# Side-chain requirements of a minibinder against an Aha1-like domain

A protein surface that mixes charged side chains, exposed hydrophobic groups and free backbone edges poses a problem of balance. A binder must cover the nonpolar patches while compensating the polar groups that it strips of water. The target here, an Activator of Hsp90 ATPase homologue 1/2-like C-terminal domain-containing protein from Actinomycetes, presents such a surface.

Target sequence: MVADIDAAVEVVWRYLTAGRGAWWPEMRFEAAVGSPLVETWVEGDRQMSATGSVTRCDAPHVLGFSWSEQSWDHPLEVVIELEAHGQGTFVTLTESGFSRARTPYSLPVEHDEGWRYHLARLKLTSEGEVVDVDVQ

The starting design is an 85-residue minibinder: REEVDAYESFDDYVERLYRYYAALPNPEDPDRIEIRRLLEELRSGKLSEEERREKAERLRELIARQAKYSRYAQFLAKELERELR

A model of the two together, with the target as the first chain:
Amino acid sequence: MVADIDAAVEVVWRYLTAGRGAWWPEMRFEAAVGSPLVETWVEGDRQMSATGSVTRCDAPHVLGFSWSEQSWDHPLEVVIELEAHGQGTFVTLTESGFSRARTPYSLPVEHDEGWRYHLARLKLTSEGEVVDVDVQ
Amino acid sequence: REEVDAYESFDDYVERLYRYYAALPNPEDPDRIEIRRLLEELRSGKLSEEERREKAERLRELIARQAKYSRYAQFLAKELERELR
């Protein structure tokens, strides 16, 4: 999955890491290899979570992490790459490991929609827009 | 490799919804049956302006109910509200 963001790499990196609360407050980690990662959300009356750790952090170009829900056999791996492209940033996001994790067969499609939602909000926020965040 | 756009047309959004709901488990869920039927009608190109408006409003109601099943349904519901504005 890719995005073109009309903001400098350092701006995008800041919103991807220290500034993530402006567009994705549910995702919590420090941007350092080995740091724990926790994401929380609600589905109806159920409290949900995913946990993992930061696996790569080469500022301002590469952020990688693993994450898992309780029922998965193995974590998924996410790598986000930022490349300067003119005055803007080209973002590449990859998620892998679905077969090894033995996730539900619909999860890759569901995660595509989730990443589209979050990357659009990273783009808008990095470009100076304010997005709505529902604090739990 | 999909490109993320912060804005898309209603017709493109209907195609995204169609792909999403066609891939979900539990296809026998009455709401999901009706959602898929509405999306087929909306993507057909055969509806009058009034019919499109009526079916889009019904779709909004059904998709809003899906939000309790999945955060991804929550994201799609928020996007549909924006599309119908």

All structures and outcomes described here come from computation, not from experiment. Each variant is compared with its parent, the best design up to that point.

In the starting model, the binder's N-terminal loop pairs with the target strand around V2. Binder helices 1 and 4 rest on the target's helical surface from V109 to H118, and helix 4 also reaches the target strand bearing E39 and W41.

## 1. V4A and R71N

Binder V4 lies among target M1, R116, L119 and A120 and hydrogen bonds through its backbone to target V2. Binder R71 forms a salt bridge with target E39, rests against W41 and makes a backbone hydrogen bond to E43. With V4A and R71N in place, the target is predicted to be engaged far worse than by the parent. No reliable complex emerges. Shortening both side chains probably sacrifices nonpolar burial and a charge pair, although their shares cannot be separated.

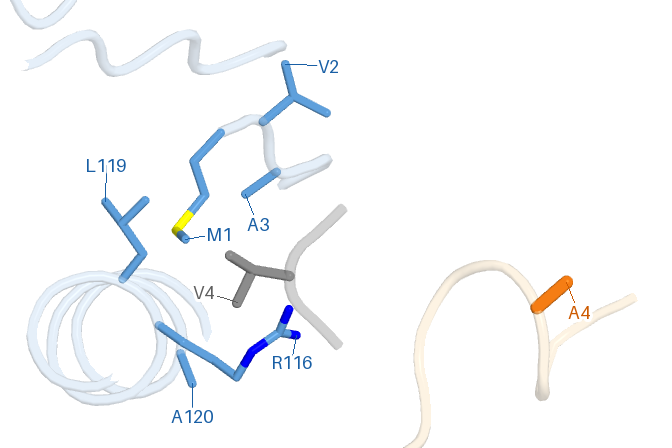
V4A laid onto the parent's pose, with the old side chain gray, the new one orange and target residues, including M1, L119 and A120, blue. The close-ups each come from a single predicted structure, whose polar contacts are dashed; the text follows the consensus of the predictions, so the two can differ.

## 2. R71M and L76M

Methionine replaces both binder R71, the partner of target E39 and W41, and binder L76, which touches target E113 from helix 4. With these substitutions introduced, predicted affinity falls steeply. The binder cannot be placed with confidence. Methionine could preserve nonpolar contact with the tryptophan but cannot pair with the glutamate, which may explain the loss, though L76M could also contribute.

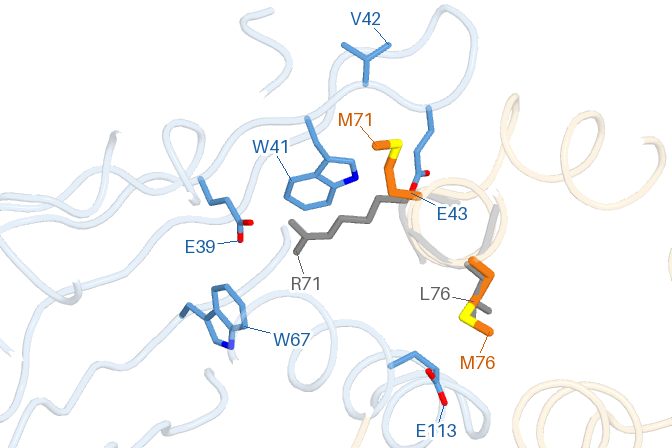
R71M and L76M laid onto the parent's pose, near target E39, W41 and E113.

## 3. Y69F and R71S

Binder Y69, in helix 3, only grazes target E43 and R46, whereas binder R71 engages target E39 and W41. With Y69F and R71S, computed binding comes out far weaker than for the parent, and the complex is again poorly defined. Three different replacements of R71 now share this result. That suggests a need for its long, cationic side chain, although none was tested alone.

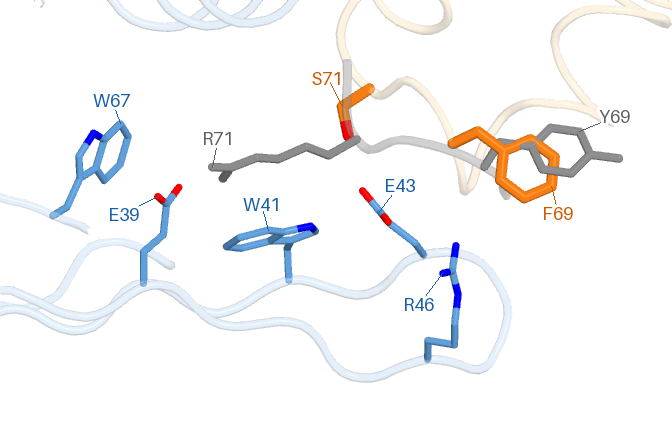
R71S and Y69F laid onto the parent's pose, near target E39, W41, E43 and R46.

## 4. E3Y and P25S

Binder E3 touches target V2, lies near the like charge of D4 and makes a backbone hydrogen bond to R116. Binder P25, in the loop after helix 1, rests on target Y105. With E3Y and P25S in place, the target is expected to be engaged worse than by the parent.

The new tyrosine keeps the V2 contact and hydrogen bonds to target D4, but the serine merely brushes target S106, and binder A6 loses target L124. The lost packing may outweigh the added bond.

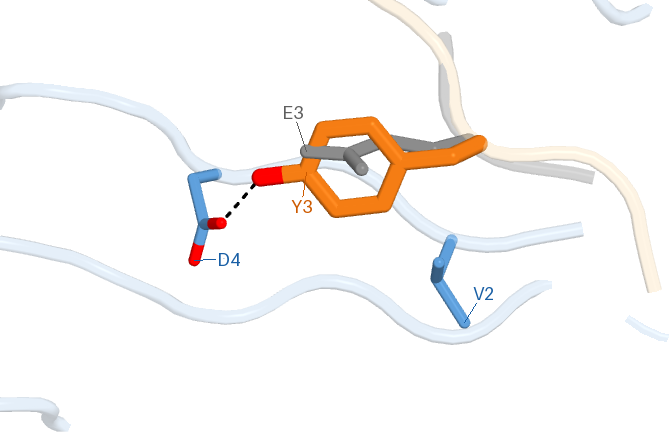
E3Y beside target V2 and D4.

## 5. E2T and K68R

Binder E2 pairs its backbone with target V2 and forms a salt bridge with R116, close to the target's acidic D112. Binder K68 makes a backbone-to-backbone hydrogen bond with target G44. With E2T and K68R introduced, predicted affinity holds about steady, and the parent is retained.

Both backbone pairings survive and the threonine touches target M1, while the salt bridge and the bond from binder E3 to target R116 disappear. These links to R116 thus appear dispensable, at least in this combination.

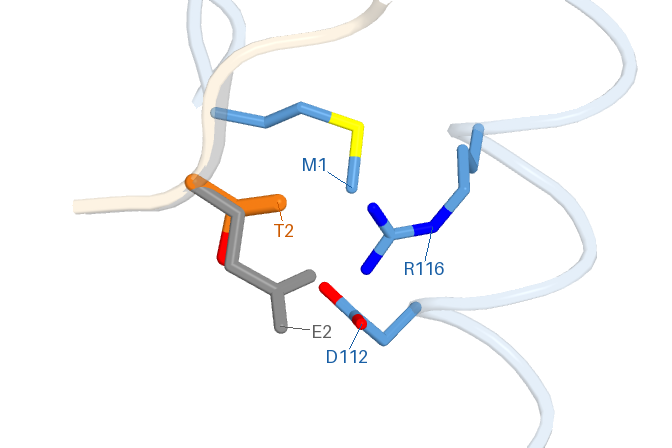
E2T with target M1, D112 and R116.

## 6. L24F and K68E

Binder L24, a loop residue, leans on target E110, and binder K68 bonds to the backbone of target G44. With L24F and K68E, modelled binding comes out much weaker than for the parent. No dependable arrangement is found. Phenylalanine may be too bulky for its place, or the new glutamate may be repelled by target E43 and D45.

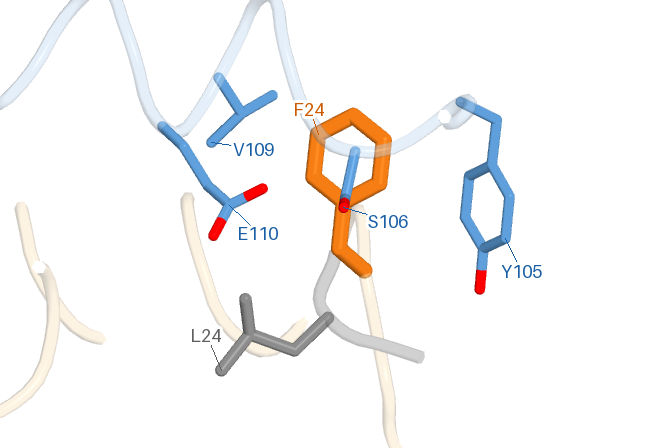
L24F laid onto the parent's pose, near target Y105, S106, V109 and E110.

## 7. P25L and K68R

This variant alters binder P25, which contacts target Y105, and binder K68, beside target G44. With P25L and K68R in place, the target is predicted to be engaged far worse than by the parent. The binder's position becomes uncertain. Since K68R is tolerated in variant 5, suspicion falls on P25L, perhaps because proline's ring holds the loop in a shape that leucine cannot maintain.

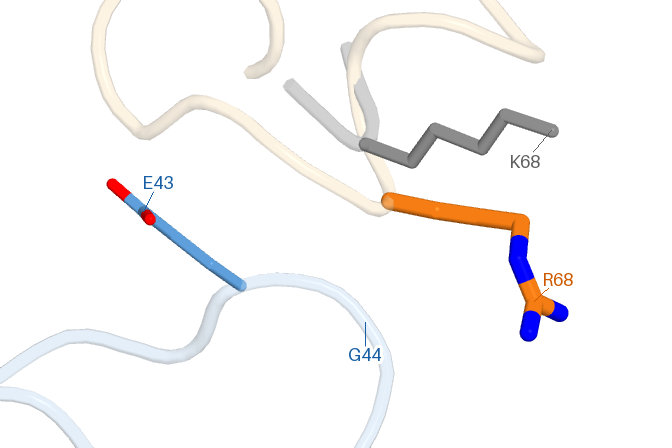
K68R beside target E43 and G44.

## 8. A23E and F75H

Binder A23 meets target V109, while binder F75 lies over target G114, against Y117 and H118. With A23E and F75H introduced, computed affinity drops sharply, and no trustworthy complex results. Both substitutions put polar groups into nonpolar contacts. Glycine leaves room on the target helix for a phenyl ring, and the smaller, better-hydrated histidine plausibly fills it less well, but the new glutamate could equally be responsible.

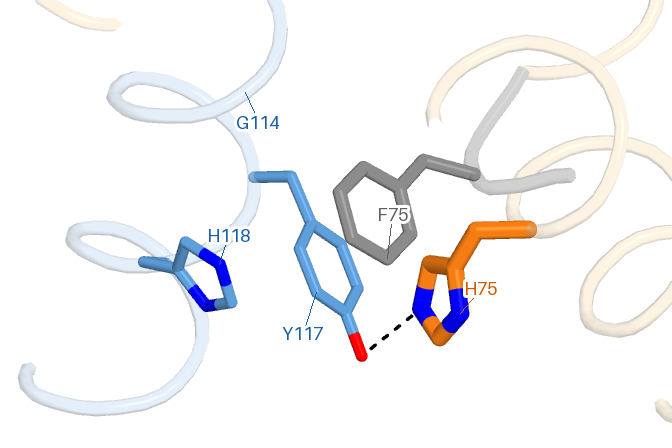
F75H against target G114, Y117 and H118.

## 9. E2Q and S70H

Binder E2 pairs with target V2 and R116, and binder S70, in the loop before helix 4, has only glancing contact with target E43 and E110. With E2Q and S70H, predicted binding comes out far weaker than for the parent. The interface is left unresolved. Variant 5 tolerates losing the charge at position 2, so crowding of the loop by histidine is the likelier cause.

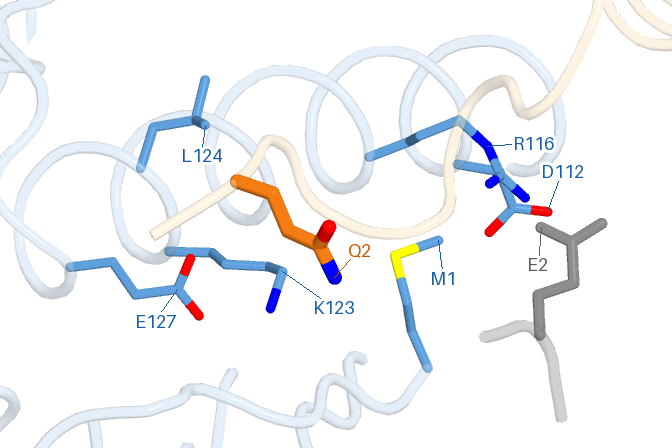
E2Q laid onto the parent's pose, with target residues including M1, D112 and R116.

## 10. E2W and S70P

The same binder positions change again: E2, at target V2 and R116, and S70, on the fringe of target E43 and E110. With E2W and S70P in place, modelled engagement of the target is far poorer than the parent's. No convincing placement is obtained. Proline may distort the connection between helices 3 and 4, or tryptophan may obstruct the N-terminal pairing.

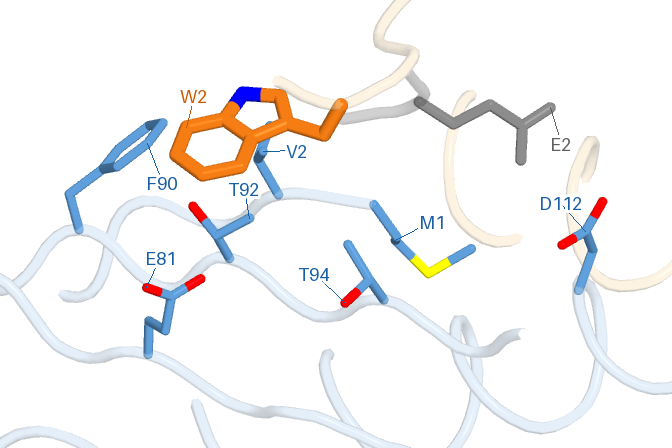
E2W laid onto the parent's pose, with target residues including M1, V2, F90 and D112.

## 11. R1K and P25F

Binder R1 contacts target V2, and binder P25 contacts target Y105. With R1K and P25F introduced, expected affinity falls greatly, and the bound geometry is uncertain. Lysine conserves the charge at position 1, whereas every variant lacking P25 has fared worse, which again hints that the loop relies on proline.

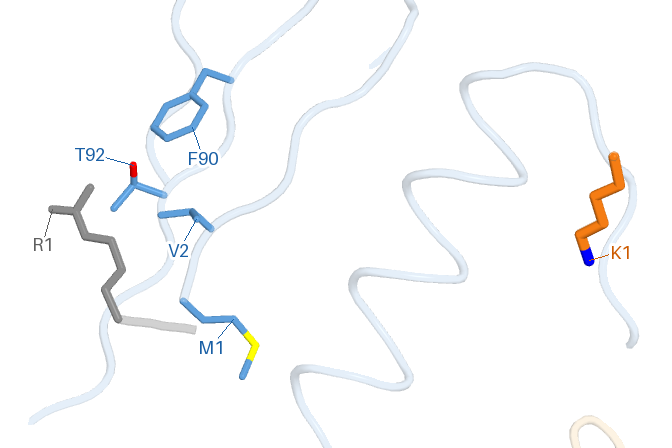
R1K laid onto the parent's pose, near target M1, V2, F90 and T92.

## 12. K68W and K78V

Binder K68 bonds to the backbone of target G44, and binder K78 forms a salt bridge with target D134. With K68W and K78V, computed binding comes out much weaker than for the parent. New contacts cannot be assigned reliably. Removing two positive charges near acidic residues may be costly, as may tryptophan's bulk or valine's low helix propensity.

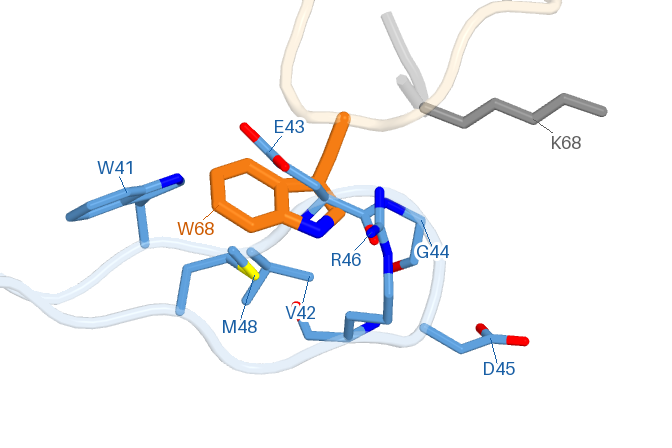
K68W laid onto the parent's pose, near target W41, E43, G44 and D45.

## 13. R1Q and Y20F

Binder R1 touches target V2, and binder Y20, in helix 1, lies across target E110 and E113. With R1Q and Y20F in place, the target is predicted to be engaged about as well as by the parent, which is kept. Both new residues preserve these contacts, and binder R19 gains a salt bridge with target E113. Neither the arginine's charge at position 1 nor the tyrosine's hydroxyl seems essential.

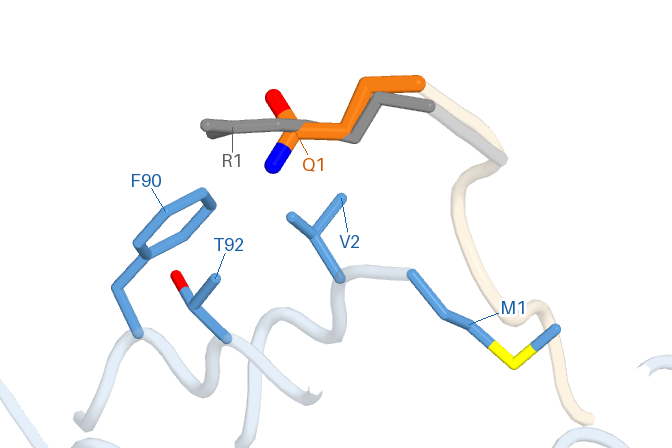
R1Q near target M1, V2, F90 and T92.

## 14. R16A and Y72S

Binder R16 forms a salt bridge with target E113 and lies against target R116 despite their like charges. Binder Y72 contacts target E110, H111 and G114, hydrogen bonding to the histidine. With R16A and Y72S introduced, predicted affinity falls a long way. No well-defined complex remains. Truncating both residues probably loosens helices 1 and 4 from the target, but the blame cannot be divided.

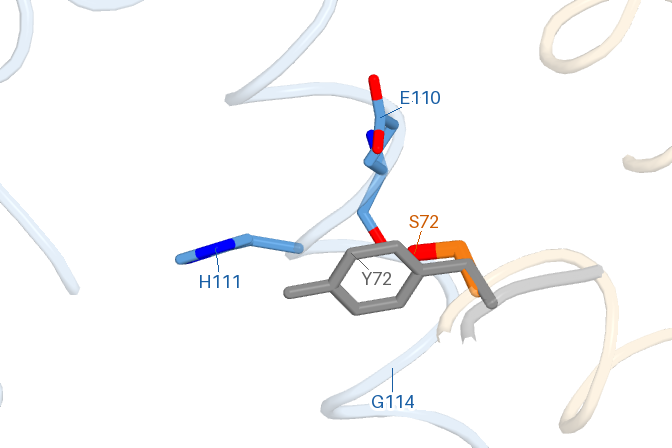
Y72S with target E110, H111 and G114.

## 15. K68Q and E79D

Binder K68 pairs with the backbone of target G44, and binder E79 rests against target Y117. With K68Q and E79D, modelled binding comes out about equal to the parent's, and neither substitution is carried forward. Glutamine keeps the backbone bond, which needs no particular side chain, while the shorter aspartate scarcely reaches Y117. That contact probably contributes little.

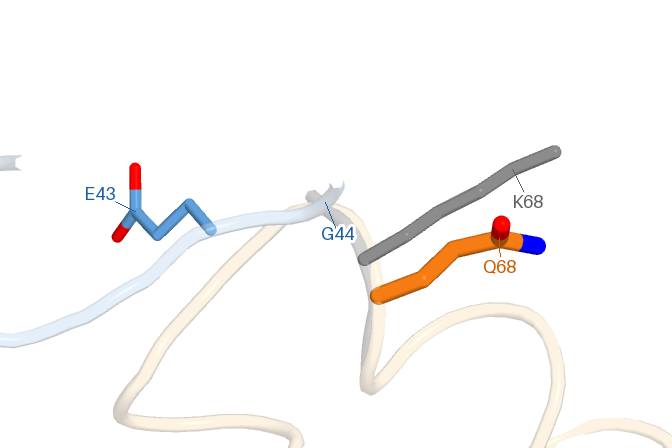
K68Q beside target E43 and G44.

## 16. E3V and Y69K

Binder E3 contacts target V2 and R116 and sits close to the acidic D4, while binder Y69 skims target E43 and R46. With E3V and Y69K in place, the target is predicted to be engaged better than by the parent, and this variant becomes the new parent.

Valine keeps the V2 contact and loses both the bond to R116 and the like-charge approach to D4. Lysine only grazes E43. Relief of repulsion, valine's preference for extended backbones and a more positive charge near target E43 could all help, and neither substitution is isolated.

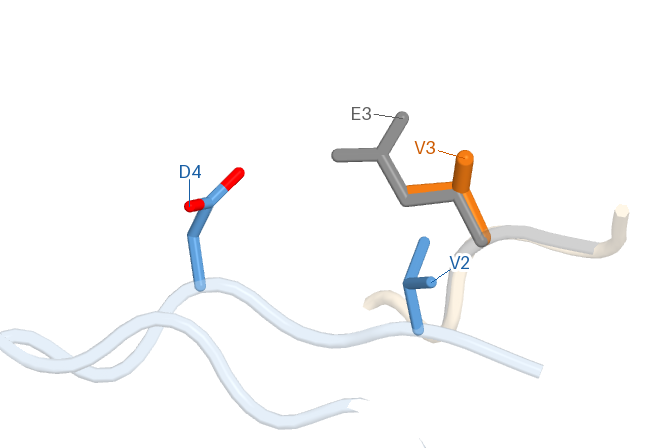
E3V beside target V2 and D4.

## 17. Y7H and Y72T

In the new parent, binder Y7 lightly touches target L124 and E129, and binder Y72 contacts target E110, H111 and G114, with a hydrogen bond to H111. With Y7H and Y72T introduced, predicted affinity rises, and both are kept.

The histidine remains marginal at target L124. The threonine hydrogen bonds to the backbone of target E110 and lies against E110 and E113. Binder V4, A6 and R71 gain packing with target A3, A120 and E39, respectively, while binder L24, R71 and L76 lose their links to target E110, E43 and E113. The smaller residue may let the binder settle differently, although Y7H could contribute. The loss in variant 14 may therefore reflect R16A, or serine's lack of a methyl group, more than removal of the ring.

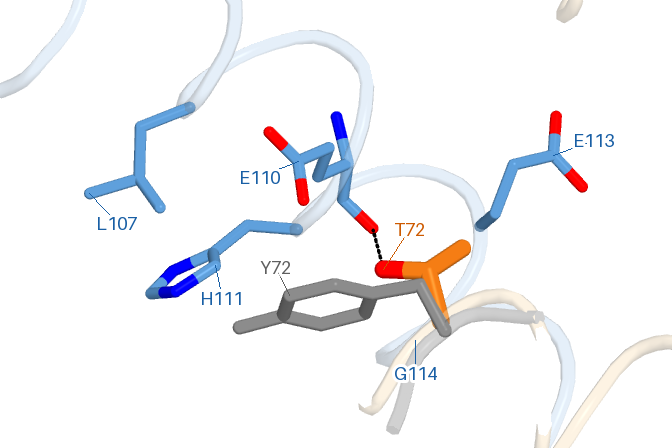
Y72T with target L107, E110, H111, E113 and G114.

## The final design and the demands of the site

The best design is variant 17, which carries E3V, Y7H, Y69K and Y72T. Its interface is modelled with confidence, and its predicted binding is far better than that of the starting design.

Final sequence: REVVDAHESFDDYVERLYRYYAALPNPEDPDRIEIRRLLEELRSGKLSEEERREKAERLRELIARQAKKSRTAQFLAKELERELR

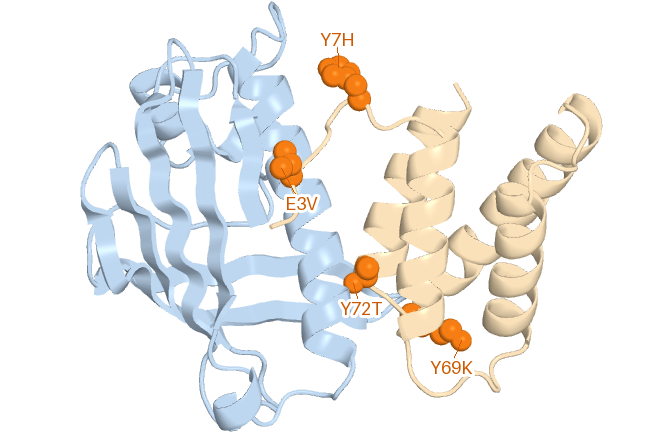
The final complex, with the target pale blue, the binder pale orange and the side chains that differ from the start as orange spheres.

The predictions favor an extended N-terminus whose backbone at binder positions 2 and 4 pairs with target V2, with compact nonpolar residues, V4 and A6, against the target surface around L119, A120 and L124. In helix 4 they favor arginine at 71 for target E39 and W41, threonine at 72 for E110, and a nonpolar ring at 75 over G114. On the helix 1 side, the favored binder keeps R16 opposite target E113, an aromatic ring at 20, alanine at 23 and proline at 25. Because substitutions were made in pairs, these assignments remain inferences.

Binder positions 1, 2, 68 and 79 accept some polar replacements, and the preferred design has a neutral valine at 3 and lysine at 69, each near a target acid. The predictions argue against replacing binder R71 or P25 and, more tentatively, against histidine or proline at 70, glutamate or tryptophan at 68, and polar groups where the binder meets target V109 and G114.